Target, a PilZ domain-containing protein from Bacillales: MLYKRTEYFRYTFGEPLEAEFRIFKAEGQSNPGECKMLDLSPGGAKLYSTYDIPVGQRDVRLSLKFTVYNYPLDIYGKVLWKKPFNQGHMYGFEFEEDRKLGELIIGELKLRRRAEADAER

Starting binder, a 119-residue nanobody: EVQLVESGGGLVQPGGSLTLSCAASGFSVRYSIMAWYRQAPGKKRELVAGIASKSLISYMDSVKGRFTISRDNAKNSVYLQMNSLRAEDTAVYYCATDSWDILSPDQVWGQGTLVTVSS

This is the structural model for those sequences.
Amino acid sequence: MLYKRTEYFRYTFGEPLEAEFRIFKAEGQSNPGECKMLDLSPGGAKLYSTYDIPVGQRDVRLSLKFTVYNYPLDIYGKVLWKKPFNQGHMYGFEFEEDRKLGELIIGELKLRRRAEADAER
Amino acid sequence: EVQLVESGGGLVQPGGSLTLSCAASGFSVRYSIMAWYRQAPGKKRELVAGIASKSLISYMDSVKGRFTISRDNAKNSVYLQMNSLRAEDTAVYYCATDSWDILSPDQVWGQGTLVTVSS
């Protein structure tokens, strides 16, 4: 039995991490949009953006660019849900499955957590 | 075990003030998305205020300017300062850790604290 939560590791940022998304449709892509990453796991992230991003549309794919500690990441996925928050929305963003990417995310988060702990001393 | 315990509710006159407190255990409020919800009789539970960081705080329109959410990382607590209270603010107020999980949102809620605004 898997527990109800299937995430192996989830990290919530003390201050949201700056990130950039693009929306891909069948023939084109959007200009980049700004968003903030509130938490991160190997399988997805919670985002905040003032841009209104569509949820549940077929053939719509997004990329998310961000750097957790040192290695720039560019990850494809889709938005599963949205909720109003502040002047925009919170979004649940599911990454396309990629085991190697998940391991890289975990490694970057461990490095960031260590650096944050050292800075608070 | 994650627990949230609200306190500070009570009876207050219109225009009055009240401070709600939420003591958290089993996790750190510093690294969590925290929120206050309320539910009036016969109504849906609604988000009153949420705090994701110092720079990212949300309020419902009807309380903006009157209510202030804050957190105290040293006491592992979250507060809702309510000023200029109105009868429509009467409700049970709940503290929640609102993670908005990407796969399945899980929330831990306190048992609630009643706020009554009445002459």

The site spans several target strands and their neighbouring loops. The binder's CDR2 meets target Glu15, Pro16, Tyr48, Phe85 and Asn86, CDR1 reaches target Thr12 and Leu38, and CDR3 lies along target Gly44 to Lys46. Numbering is sequential along each chain and follows no antibody scheme.

All structures and binding changes here are computed predictions, not measurements. Each design swaps binder residues in the baseline, the best design up to that point.

## Design 1: D101S

Problem: Asp101 in CDR3 grazes target Arg10. Is D101S predicted to be at least as good as the baseline?

Solution: Yes, it roughly matches it. Ser101 hydrogen-bonds to target Glu7, but losses elsewhere, including the bond from binder Tyr31 to target Thr12, may offset that. The baseline stays.

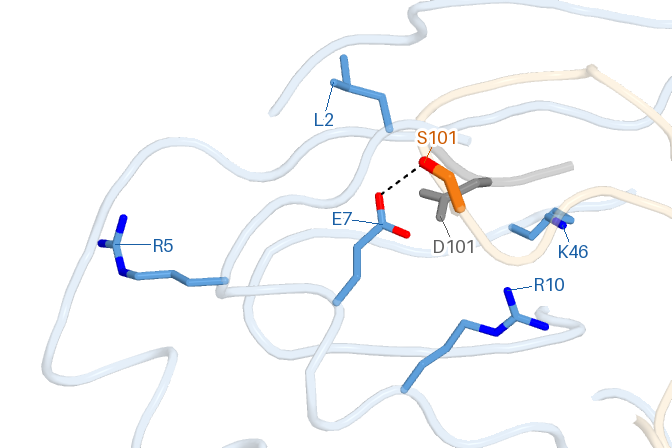
D101S near target Glu7 and Arg10, with the old side chain gray, the new one orange and target residues blue. In every panel, a dashed line is a polar contact in that particular model; some don't hold up in repeat predictions, and the text doesn't count them.

## Design 2: S53T

Problem: Ser53 in CDR2 hydrogen-bonds to target Glu15 and rests against it and Pro16. Does S53T compromise predicted binding?

Solution: No, it is about level, and the baseline stays. Thr53 keeps only the Pro16 contact, suggesting that this position's bond to Glu15 is dispensable.

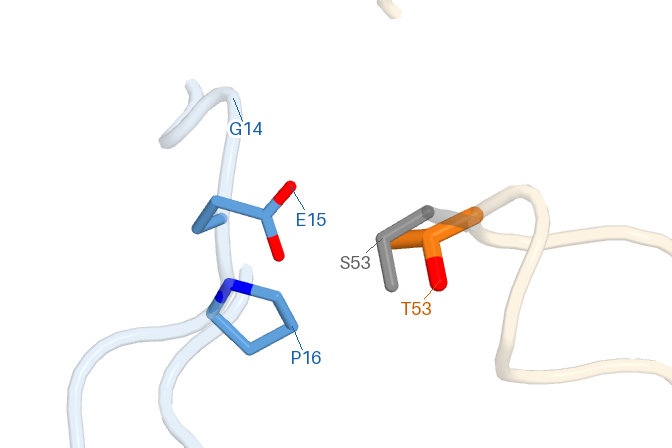
S53T beside target Gly14, Glu15 and Pro16.

## Design 3: L103N

Problem: Leu103 in CDR3 brushes target Glu94. Would L103N be expected to give a better binder?

Solution: No, a worse one, with no reliable placement on the target. Leucine may supply nonpolar surface that asparagine lacks, though its light contact is thin evidence.

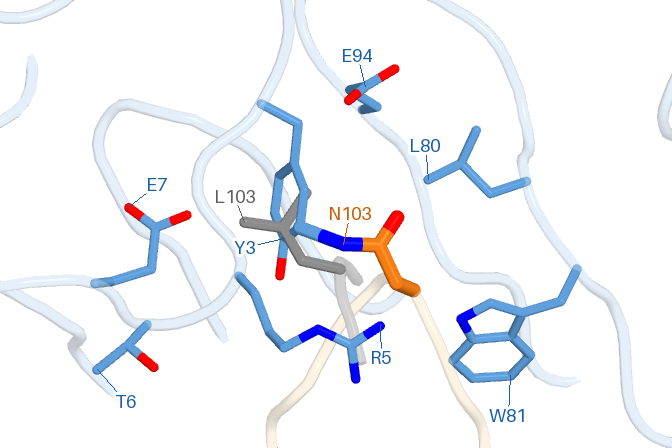
L103N with target Leu80, Trp81 and Glu94.

## Design 4: R30K

Problem: Arg30 in CDR1 just reaches target Glu120. What does R30K do to computed affinity?

Solution: Nothing discernible, so the swap is set aside. Lys30 keeps the positive charge but has no lasting target contact, as might suit a peripheral position.

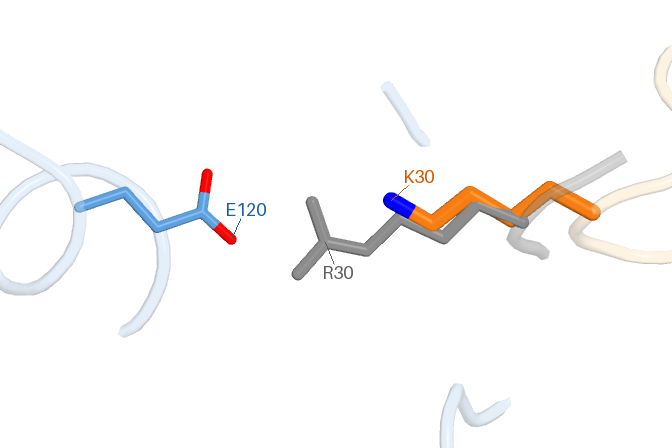
R30K with target Glu120.

## Design 5: L56W

Problem: Leu56 in CDR2 nestles among target Tyr48, Phe85 and Asn86. Does L56W harm modelled binding?

Solution: Yes, severely, and no dependable complex emerges. The space between these residues probably fits leucine too closely to admit tryptophan's double ring.

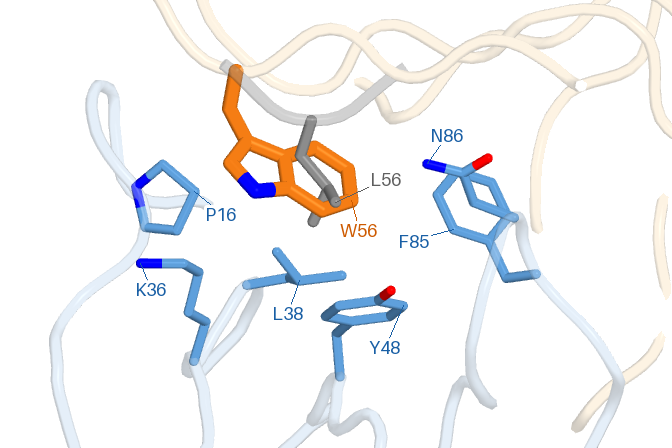
L56W among target Tyr48, Phe85 and Asn86.

## Design 6: G50L+S55G

Problem: In CDR2, Gly50 skims target Phe85 and Ser55 hydrogen-bonds to target Glu15. Is G50L+S55G predicted to bind less or more tightly than the baseline?

Solution: Far less tightly, and its position is uncertain. Leucine may crowd Phe85, while glycine removes a bonding hydroxyl. Either or both could be responsible.

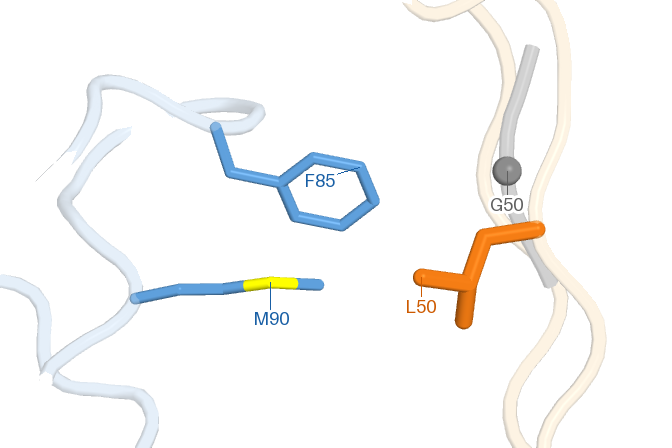
G50L with target Phe85 and Met90.

## Design 7: R30Y

Problem: Binder Arg30 has only a marginal contact with target Glu120. Does R30Y reach the baseline's predicted standard?

Solution: Yes, it is about equal, and the baseline stays. Tyr30 leans on target Gly14, but trading charge for this aromatic contact appears to matter little.

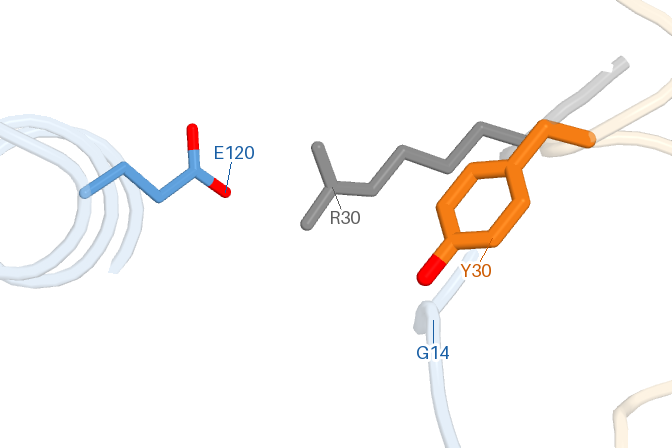
R30Y with target Gly14 and Glu120.

## Design 8: S55G+S99E

Problem: Binder Ser55 hydrogen-bonds to target Glu15, and Ser99 in CDR3 has a backbone hydrogen bond to target Lys46. Does S55G+S99E weaken computed binding?

Solution: Yes, greatly, leaving no trustworthy arrangement. Glutamate might complement lysine's charge yet fit poorly. Sharing S55G with Design 6 casts suspicion on the lost hydroxyl, but that swap is never tested alone.

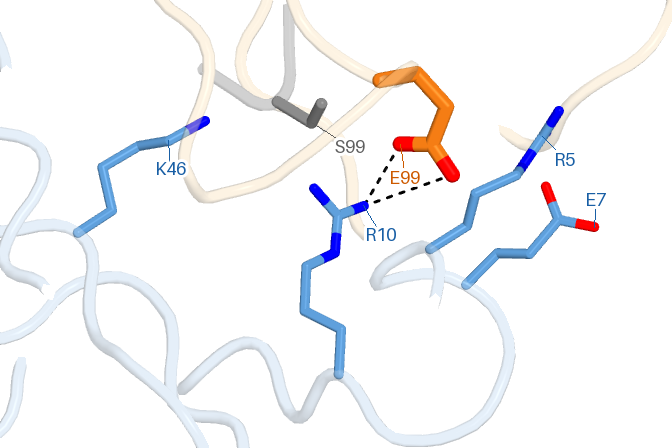
S99E with target Glu7, Arg10 and Lys46.

## Design 9: K54E+D101N

Problem: Lys54 in CDR2 has a backbone hydrogen bond to target Glu15, and binder Asp101 grazes target Arg10. Should ordering K54E+D101N yield a better binder?

Solution: Yes, the prediction is better, and it becomes the baseline. Glu54 only brushes target Glu15, as Asn101 does target Tyr3. Binder Ala52 gains packing against target Leu38, while binder Ser53 loses its hold on Glu15. These contacts do not clearly explain the gain, and neither swap can take sole credit.

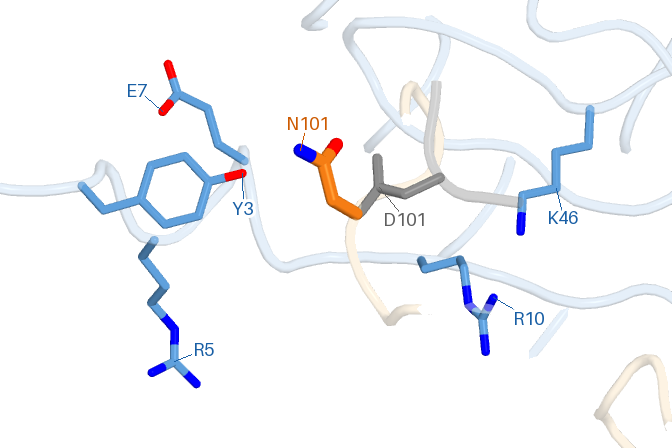
D101N with target Tyr3, Glu7 and Arg10.

## Design 10: R30K

Problem: Binder Arg30 still just reaches target Glu120. How does R30K affect predicted affinity on this baseline?

Solution: Again there is no clear effect, and it is not kept. Lys30 finds no steady partner, and binder Tyr31 stops packing against target Thr12 at little apparent cost.

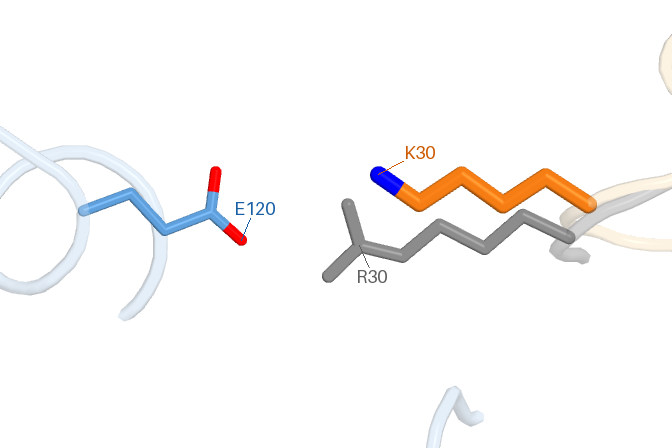
R30K and target Glu120.

## Design 11: I102D

Problem: Ile102 in CDR3 sits against target Asp39, Leu40, Ser41, Gly44, Ala45 and Lys46. Is modelled binding compromised by I102D?

Solution: Yes, heavily, and the binder cannot be placed with confidence. Aspartate likely gives up hydrophobic packing while burying a negative charge near target Asp39.

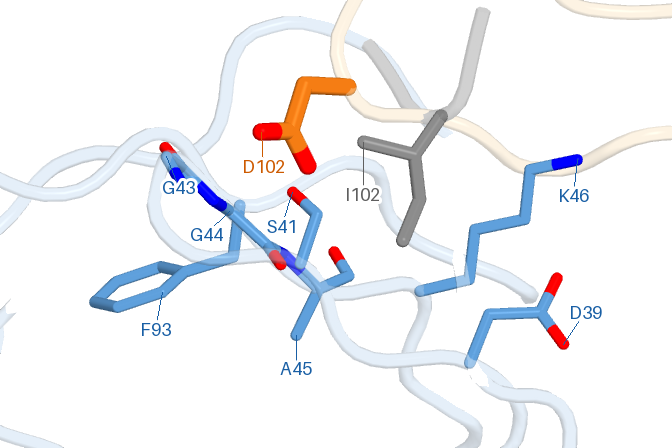
I102D laid onto the earlier design's pose, near target Asp39, Gly44, Ala45 and Lys46.

## Design 12: L56I+S58I

Problem: In CDR2, Leu56 and Ser58 both touch target Phe85 and Asn86. Leu56 also meets target Tyr48, and Ser58 hydrogen-bonds to the Asn86 backbone. Is L56I+S58I expected to bind less or more tightly?

Solution: Much less tightly, with no convincing bound structure. Ile58 cannot make serine's side-chain bond, and Ile56 branches closer to the backbone, which may spoil the fit. Their effects cannot be separated here.

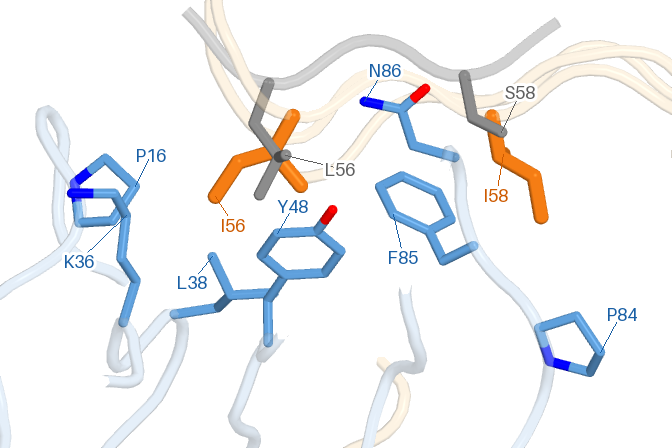
L56I+S58I with target Tyr48, Phe85 and Asn86.

## Design 13: S104L

Problem: Ser104 in CDR3 lightly touches target Trp81. Does S104L clear the bar set by the baseline?

Solution: No, it is predicted to fall short. Leu104 still only skims Trp81, although binder Trp100 gains a backbone hydrogen bond to target Arg10. The contacts leave the decline unexplained.

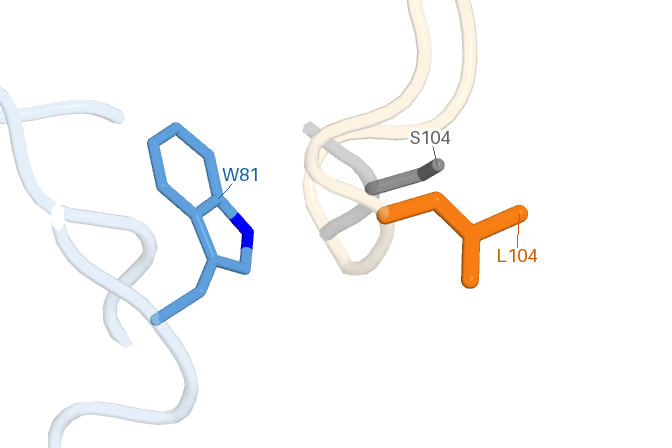
S104L beside target Trp81.

## Design 14: G50F+P105Y

Problem: Binder Gly50 skims target Phe85, while Pro105 in CDR3 rests on target Trp81 and has a backbone hydrogen bond to target Lys83. Does G50F+P105Y compromise predicted binding?

Solution: Yes, drastically, and the docking is unreliable. As in Design 6, position 50 may lack room for bulk. Losing proline's rigid ring could also loosen CDR3, so the cause remains open.

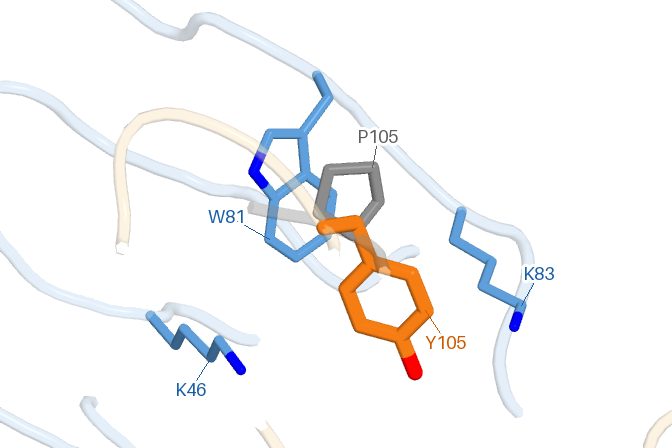
P105Y with target Lys46, Trp81 and Lys83.

## Design 15: A52G

Problem: Ala52 in CDR2 tucks against target Leu38 and Phe85. Would A52G give a better binder in the model?

Solution: No, a far worse one, without a credible placement. Removing the methyl group probably leaves a hydrophobic gap and makes the backbone more flexible.

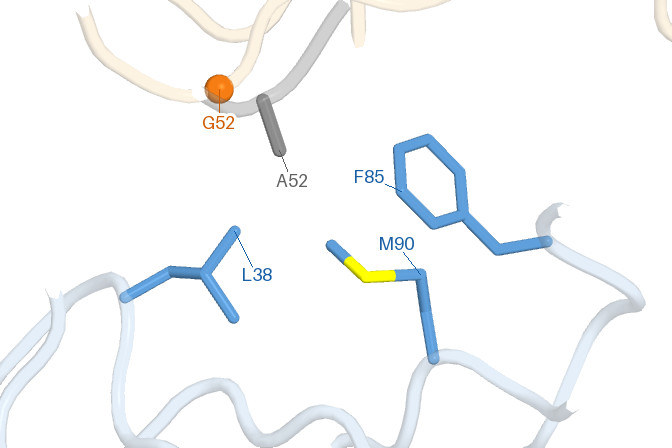
A52G with target Leu38, Phe85 and Met90.

## Design 16: S58F

Problem: Binder Ser58 lies against target Phe85 and Asn86, bonding to the latter's backbone. What is the effect of S58F on computed affinity?

Solution: It falls sharply, and the new contacts cannot be trusted. Like isoleucine earlier, phenylalanine adds bulk and removes the hydroxyl, suggesting that this spot needs a small hydrogen-bonding side chain.

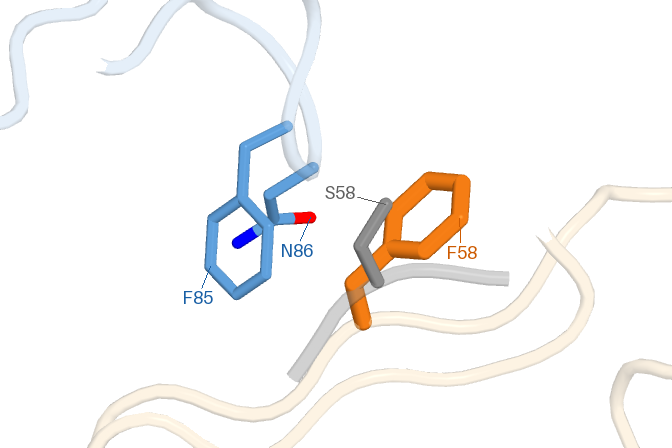
S58F beside target Phe85 and Asn86.

## Design 17: I51W

Problem: Ile51 in CDR2 hardly meets target Phe85. Does I51W harm predicted binding?

Solution: No, it strengthens it and joins the baseline. Trp51 is just as marginal a contact, but binder Ser53 and the backbone at position 54 regain hydrogen bonds to target Glu15. The benefit may be indirect, through the shape of CDR2.

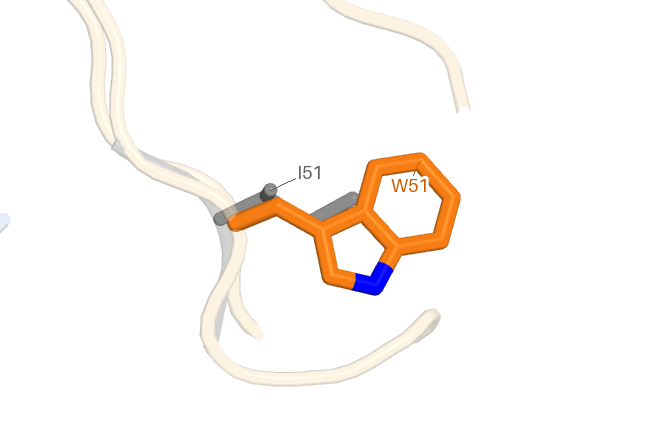
I51W, with no target residue close enough to be drawn.

## Design 18: I33T

Problem: Ile33 in CDR1 presses against target Leu38 and Met90. Is I33T modelled to bind less or more tightly than the baseline?

Solution: More tightly, and it is carried forward. Thr33 hydrogen-bonds to target Lys46, whose charged tip probably suits a hydroxyl neighbour. Binder Tyr31 and Ile102 gain contacts with target Arg10, and binder Trp100 with target Tyr3. These gains seem to outweigh the losses, which include a salt bridge from binder Arg30 to target Glu120.

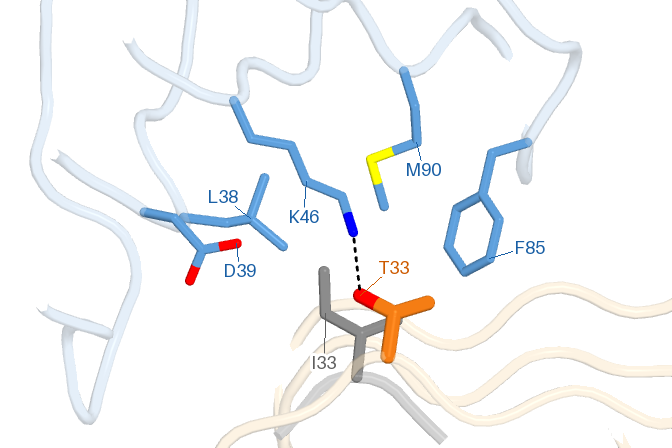
I33T with target Leu38, Lys46 and Met90.

## Design 19: I102L

Problem: Binder Ile102 now contacts target Arg10, Asp39, Gly44, Ala45 and Lys46, with a backbone hydrogen bond to target Trp81. Is I102L expected to be at least as good?

Solution: No, it ranks lower. Leu102 keeps the backbone bond and picks up target Leu40 but loses Gly44 and Lys46, while binder Trp100 loses its packing against target Tyr3. Shape seems to matter here as well as hydrophobicity.

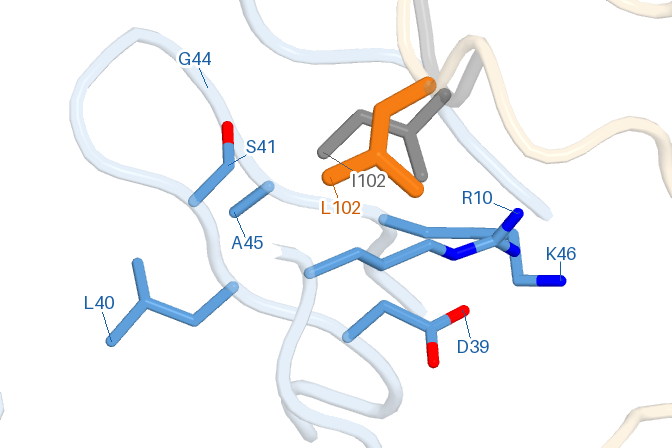
I102L among target Asp39, Leu40, Gly44, Ala45 and Lys46.

## What the predictions favor

The best of the series is Design 18, carrying I33T+I51W+K54E+D101N: EVQLVESGGGLVQPGGSLTLSCAASGFSVRYSTMAWYRQAPGKKRELVAGWASESLISYMDSVKGRFTISRDNAKNSVYLQMNSLRAEDTAVYYCATDSWNILSPDQVWGQGTLVTVSS

It ranks far above the start in predicted binding, and its modelled interface is moderately confident.

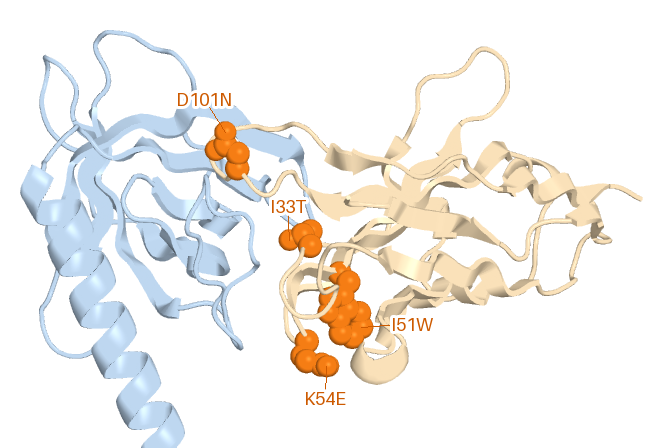
The final complex, with the target pale blue, the binder pale orange and side chains that differ from the start as orange spheres.

The predictions favor a close fit around target Phe85 and Asn86. On the binder, that means alanine's methyl at 52, leucine at 56 and a small hydroxyl side chain at 58, with Ser55 bonding to target Glu15 nearby. In CDR3 they favor isoleucine at 102 against target Gly44 to Lys46, leucine over asparagine at 103, and serine over leucine at 104. The best design also keeps binder Pro105 against target Trp81.

Target Lys46 appears to welcome polar partners: binder Thr33 hydrogen-bonds to it, and binder Asp98, which is never varied, forms salt bridges with it and target Lys83. Binder Trp51 and the pairing of Glu54 with Asn101 are favored despite little direct contact, while position 30 tolerates lysine or tyrosine.

The predictions argue against large aromatics at binder positions 56 and 58, glycine at 52, and aspartate or even leucine at 102. Bulk at 50, glycine at 55, isoleucine at 56 or 58, glutamate at 99 and tyrosine at 105 also warrant caution, though the evidence comes only from paired swaps.